Mutations in a minibinder against a ComEA family DNA-binding protein

The target was a ComEA family DNA-binding protein from Abiotrophia sp.

Target sequence (possibly one domain of the protein): MQEESSISSSRLAEPISSQQSSQPDKIYVDLKGAVKHPGVYALDQGSRVFDLLEMAGGLTEDAAERALNQAQLLVDQQSLYVPTMEEWEAESQGPQANLVGSQDPLVSSPNSGKVNINQADLAQLETLPGIGAKKAQAIIDYRTANGSFHSLEDLGKVKGIGPKMLEKLKDLVIFQ

Starting binder sequence: SDEERFAYYVWEYARREAGLNISFERFRRYFFRFVRENPEKMPGGYPMPMPYEAMYELIREIRAQ

Modelled complex:
Amino acid sequence: MQEESSISSSRLAEPISSQQSSQPDKIYVDLKGAVKHPGVYALDQGSRVFDLLEMAGGLTEDAAERALNQAQLLVDQQSLYVPTMEEWEAESQGPQANLVGSQDPLVSSPNSGKVNINQADLAQLETLPGIGAKKAQAIIDYRTANGSFHSLEDLGKVKGIGPKMLEKLKDLVIFQ
Amino acid sequence: SDEERFAYYVWEYARREAGLNISFERFRRYFFRFVRENPEKMPGGYPMPMPYEAMYELIREIRAQ
Repeated sequence: MQEESSISSSRLAEPISSQQSSQPDKIYVDLKGAVKHPGVYALDQGSRVFDLLEMAGGLTEDAAERALNQAQLLVDQQSLYVPTMEEWEAESQGPQANLVGSQDPLVSSPNSGKVNINQADLAQLETLPGIGAKKAQAIIDYRTANGSFHSLEDLGKVKGIGPKMLEKLKDLVIFQ
Repeated sequence: SDEERFAYYVWEYARREAGLNISFERFRRYFFRFVRENPEKMPGGYPMPMPYEAMYELIREIRAQ
């Protein structure tokens, strides 16, 4: 008698079956940046960015509200960063050439605006400072003939790319 | 329960980001006591916000033991 009651207070229906294994009841979101209370939040499935911001006390005075799609659905384990206006302006000034209209930006991209030299096409290479059509084609020709770039030193072997240009590019490129 | 799953997530976060080195069973007791004793730091209708400021206060209390 006592041994069975000590096993598990299993007065409830047995929690069996696969019904509960594939559906999270709550999602967990990490909120960082220009909000009143950055932190970890649990929300109901189907919650949106504005629900999270309300729980966090709202945006700070310096938040770039226009950088956010507050109607966007949140997903479990999402990390959301809210930029300041200063950060937003700095990021948009460099490539201000008519990219303003697209709000589904590459913000969640792990490359964060860096150009992968080994996989970029001609147009992407031309976005780099000092790299026009001629130099972008030379980069593509070089990697076609000599294989992938592994470092800035390899990129410096391309005609027309010297030490000054490499200094400008070092924070703007990756080699994957 | 949902509350225990959230406590587990916060514990893993605290271990990874703050280097907290205690068992989940000990952490859980501190966590639920903290939430219960500090309702003003756990806003309103959702039972499970953990602002970083509150989380690091909890960590500080645990380390003071």

All structures and outcomes below were computed predictions, with no affinity measurements behind them.

1. The first round applied D2Q+F6W+Y46N to the starting binder, changing two positions in helix 1 and one in a loop. The starting binder could not be placed reliably on the target, so the old residues had no assignable contacts. The predicted effect was negative. A neutral amide, a larger ring and a smaller polar loop residue together still gave no dependable binding mode, and the mutations were dropped.

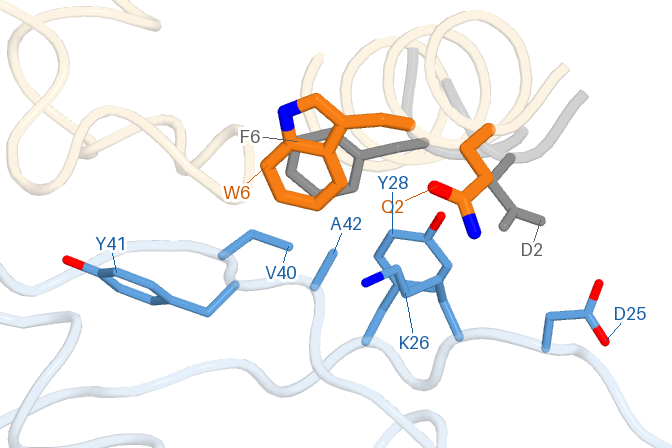
Binder F6W and D2Q near target D25, K26, Y28 and V40 to A42, with old side chains gray, new ones orange and target residues blue. These views use one predicted model apiece and draw its polar contacts as dashes; the text counts only contacts that most of the models share.

2. F6H+Y9L+Y52D replaced three aromatic residues in binder helices 1 and 3, none with established partners. This round had a negative predicted effect and was discarded. Losing aromatic surface may have left less to bury against the target, but the placement was too uncertain to confirm this.

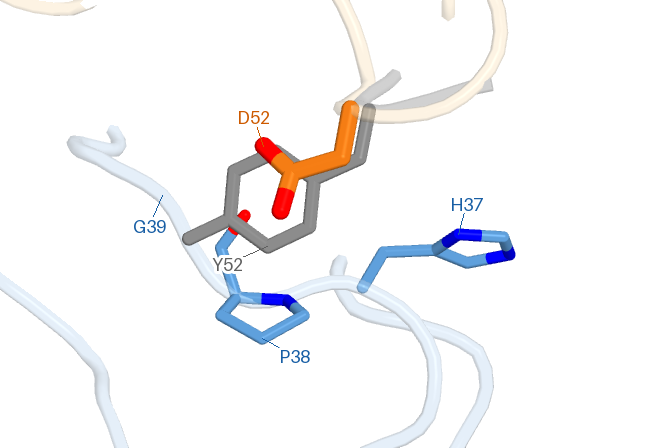
Binder Y52D near target H37, P38 and G39, with the old binder overlaid on the new pose.

3. M48A+P51I shortened a loop methionine and exchanged a proline in the binder's strand for a branched residue. Neither old residue had defined contacts. The predicted effect was negative, leaving the starting binder as the running best. No trustworthy interface emerged to explain why.

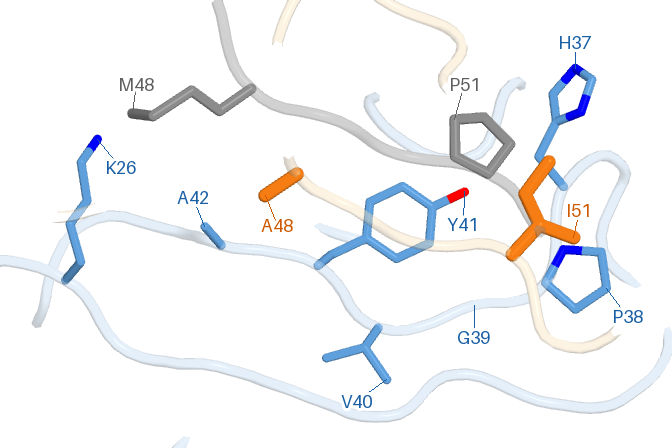
Binder P51I and M48A with target K26 and H37 to A42.

4. D2E+Y9F+Y46F lengthened an acidic side chain and removed two tyrosine hydroxyls, all at binder positions with unresolved contacts. These conservative mutations were negative in predicted effect and were set aside. The complex remained poorly defined and offered no structural reason.

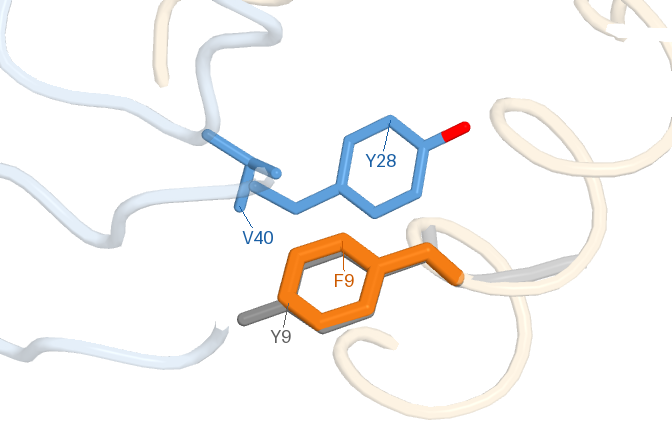
Binder Y9F near target Y28 and V40, with the old binder overlaid on the new pose.

5. M48T+P49N+Y52L put polar residues where the binder's loop met its strand and removed a ring from helix 3. What the old residues touched was unknown. The predicted effect came out negative, and the starting binder was retained. The variant could not be positioned with confidence either, so the cause stayed open.

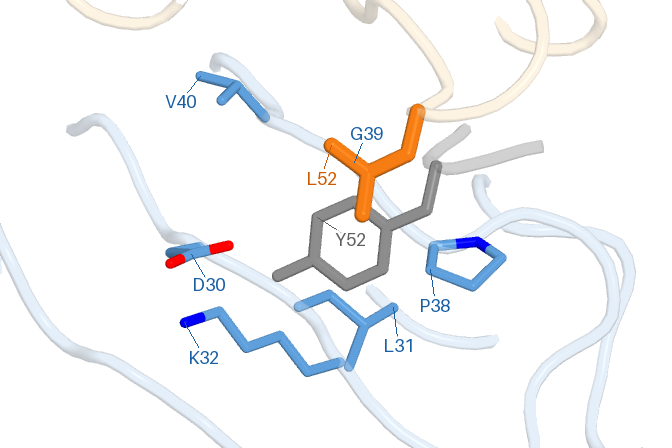
Binder Y52L with target D30 to K32 and P38 to V40.

6. D2Q+M48F+P49A removed a charge, added a loop aromatic and replaced a strand proline, again at binder positions without assigned partners. The predicted effect was strongly positive, and the variant became the running best. In a now well-defined complex, binder Q2 lay against target K26, and binder A49 against target Y41. Binder F48 contacted target K26 and A42 and shared a main-chain hydrogen bond with A42. Its ring plausibly suited the lysine's hydrocarbon stem and the alanine's methyl, while losing the proline may have eased strand pairing. No mutation was tested alone, so none could take the credit.

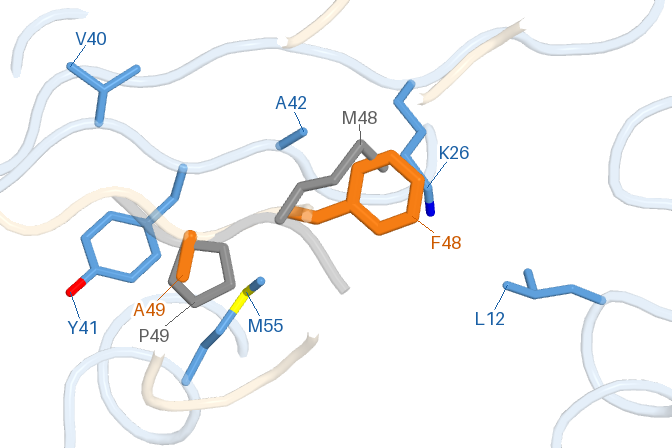
Binder M48F and P49A near target K26, V40 to A42 and M55, with the old binder overlaid on the new pose.

7. R5N+Y46N was made on this new background. Binder R5 had formed a salt bridge with target D25, whereas binder Y46 had no persistent partner. A large positive predicted effect followed, and both mutations were carried forward. Binder N5 only grazed target Y28, and binder N46 only brushed target M55. These faint contacts did not explain the gain, although the salt bridge appeared dispensable in this combination.

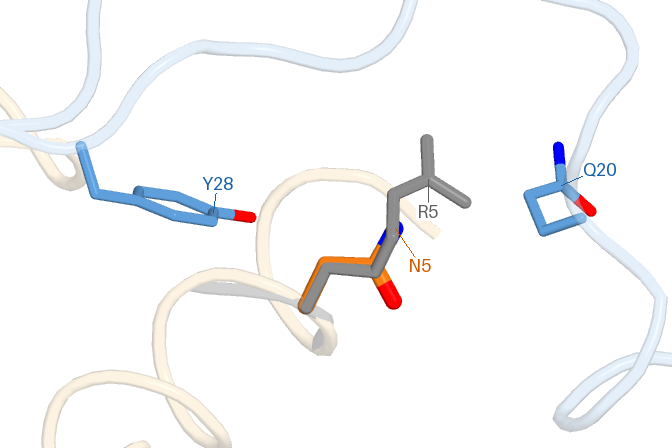
Binder R5N near target Q20 and Y28, with the old binder overlaid on the new pose.

8. F6Y+P43E added a hydroxyl to binder F6, which had nestled among target Y28, V40, Y41 and A42, and put an acid in place of binder P43, which had rested on target H37. The predicted effect was strongly negative, and the pair was rejected. Binder Y6 kept its neighbors and hydrogen-bonded to the target V40 backbone. Binder E43 hydrogen-bonded to target H37 and touched target A56, but binder Y13 lost its hydrogen bond to target D30. The new bonds may not have repaid that loss and the cost of stripping water from the added polar groups.

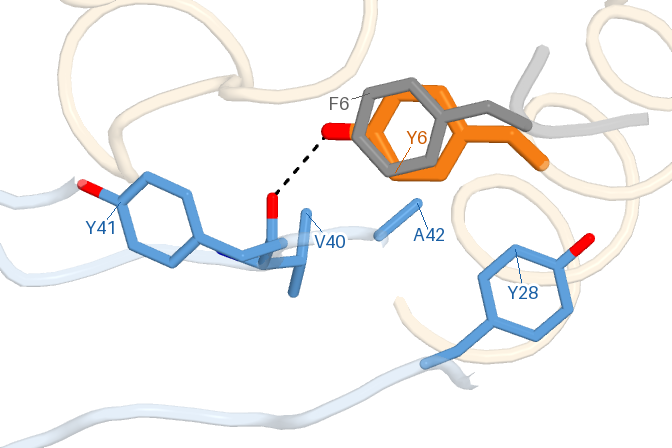
Binder F6Y with target Y28, V40, Y41 and A42.

9. Q2N+M50I shortened one side chain and branched another. Binder Q2 had touched target K26 and hydrogen-bonded to the target P24 backbone, while binder M50 had both packed and paired backbones with target V40. The running best was kept, as the predicted effect was sharply negative. Binder N2 retained only the K26 contact, binder I50 retained only the backbone bond, and binder Y13 disengaged from target D30. Reduced reach at either mutated position was a plausible cause.

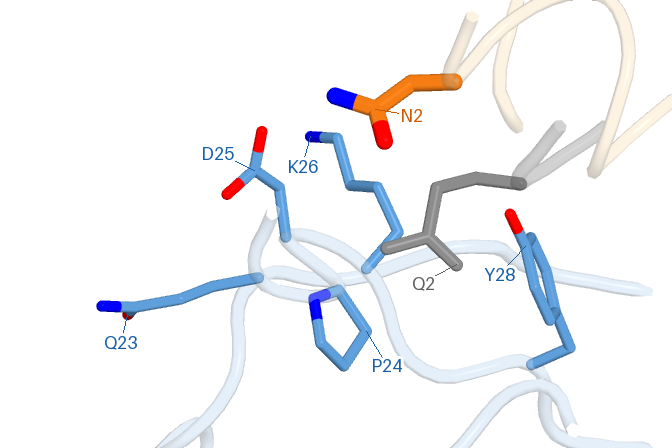
Binder Q2N with target Q23 to K26 and Y28.

10. A18N+F48I altered binder A18, which had no lasting target contact, and binder F48, which had lain across target K26 and A42. The predicted effect was large and negative, so neither was adopted. Binder N18 stayed unengaged. Binder I48 kept its packing and backbone bond with target A42 but lost K26, and binder Q2 lost its bond to target P24. Isoleucine was probably too compact to cover the lysine, though asparagine could also have weakened helix 1.

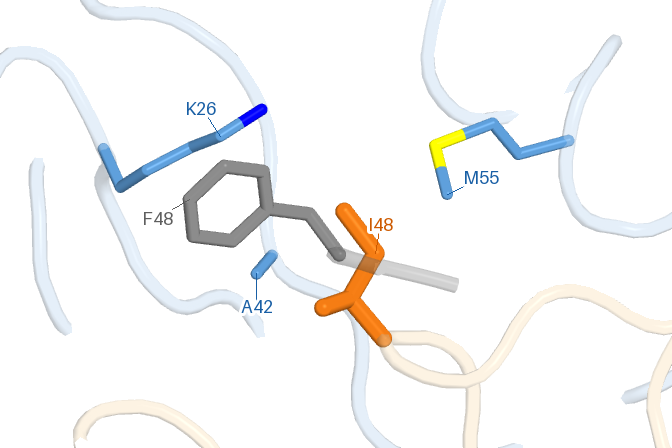
Binder F48I with target K26, A42 and M55.

11. F48Y+P51L added a hydroxyl to the binder ring that met target K26 and A42, and replaced the proline that leaned on target H37. The pair had a strongly negative predicted effect and was dropped. The binder could no longer be placed reliably, so no new contacts could be read. Either the added polarity or the loss of proline's rigidity might have been responsible.

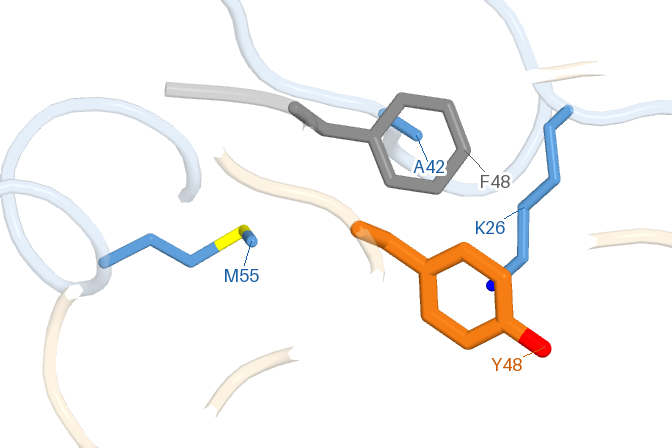
Binder F48Y with target K26, A42 and M55.

12. E4M+F6M+A49M introduced three methionines. Binder E4 had lacked a stable partner, binder F6 had contacted target Y28 and V40 to A42, and binder A49 had touched target Y41. The predicted effect was negative by a wide margin, and the running best stood. Binder M4 remained unengaged, binder M6 lost target Y41 and A42, and binder M49 added target M55. The binder also shifted, and its Y13 no longer packed against target D30. A flexible chain probably filled the site at position 6 less well than a ring, although extra bulk at 49 could have contributed.

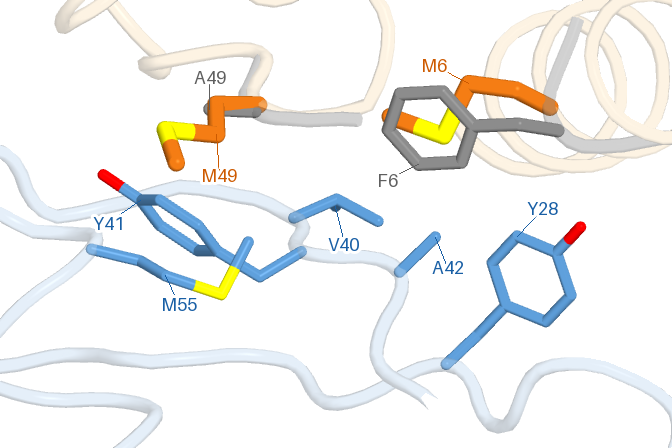
Binder F6M and A49M with target Y28, V40 to A42 and M55.

13. F6W+F48W enlarged two binder rings, the first lying among target Y28 and V40 to A42, the second against target K26 and A42. The predicted effect was positive, making this the running best. Both tryptophans preserved the earlier contacts, and binder W6 added a hydrogen bond from its backbone to target Y28. The broader rings may have covered the same surfaces more fully, but their contributions were not separated. F6W had also been part of the negative first round, so its value may have depended on the accompanying mutations.

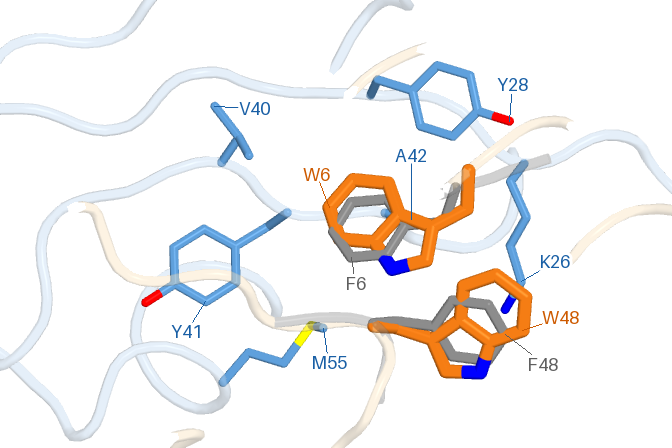
Binder F6W and F48W with target K26, Y28, V40 to A42 and M55.

14. Q2I+Y52V introduced two branched hydrophobic residues. Binder Q2 had engaged target P24 and K26. Binder Y52 had hydrogen-bonded to target D30 and K32, packed against target K32, P38 and G39, and paired backbones with P38. A strongly negative predicted effect ruled the variant out. Binder I2 touched target Q23, P24 and K26 without a hydrogen bond, binder V52 kept only its backbone bond, and the binder moved on the target. The added nonpolar contact apparently could not replace the lost polar bonds and ring packing.

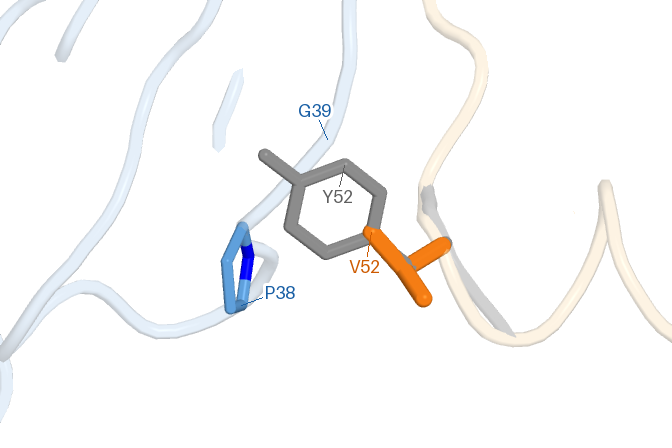
Binder Y52V near target P38 and G39, with the old binder overlaid on the new pose.

15. W48M+Y52P replaced the binder tryptophan beside target K26 and A42 and the binder tyrosine spanning target D30, K32, P38 and G39. The predicted effect was strongly negative, and the mutations were not kept. No credible binding mode remained. Removing rings from both ends of the binder's strand probably cost it its anchors, and proline may also have disrupted backbone pairing with target P38, since it has no amide hydrogen to donate.

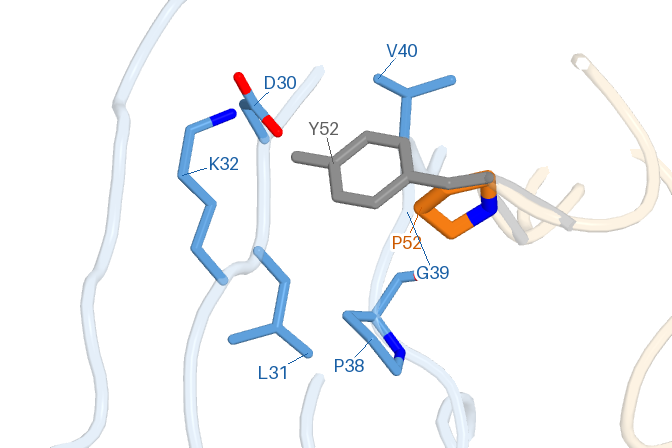
Binder Y52P near target D30 to K32 and P38 to V40, with the variant overlaid on the earlier design's pose.

The best design overall came from round 13 and carried D2Q+R5N+F6W+Y46N+M48W+P49A. Relative to the start, the predicted effect was strongly positive, and the interface was modelled with confidence.

Final binder sequence: SQEENWAYYVWEYARREAGLNISFERFRRYFFRFVRENPEKMPGGNPWAMPYEAMYELIREIRAQ

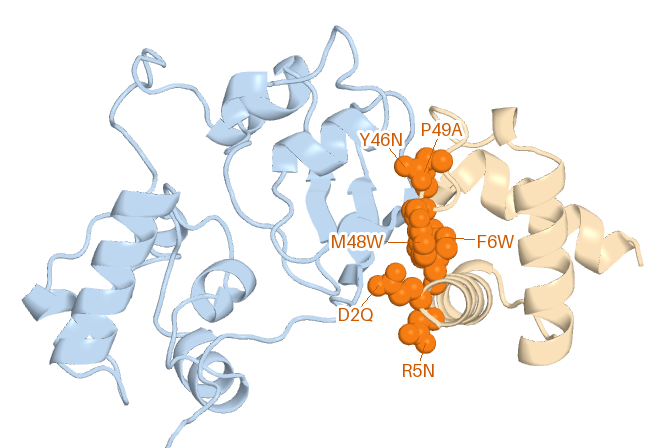
The final complex, with the target pale blue, the binder pale orange and side chains that differ from the start as orange spheres.

The predictions favored a binder that paired its backbone with the target's P38 to A42 segment, binder W48, M50 and Y52 bonding to target A42, V40 and P38, respectively. Around that pairing, they favored large rings at binder positions 6 and 48, with two tryptophans preferred to two phenylalanines, covering target K26, Y28 and V40 to A42. Binder Y13 and Y52 supplied hydrogen bonds to charged target D30 and K32, and binder Q2 reached the target P24 backbone. The favored design also had a small alanine at binder position 49 against target Y41, binder P43 and P51 against target H37, and binder Y9, M50 and M55 around target V40.

The predictions disfavored combinations that put tyrosine or a nonaromatic residue at binder position 6 or 48, removed the ring at 52, exchanged Q2 or M50 for shorter side chains, or replaced P43 or P51. Because mutations always came in groups, these preferences were inferences. Added contacts brought no predicted benefit when existing packing or hydrogen bonds to target D30 were lost.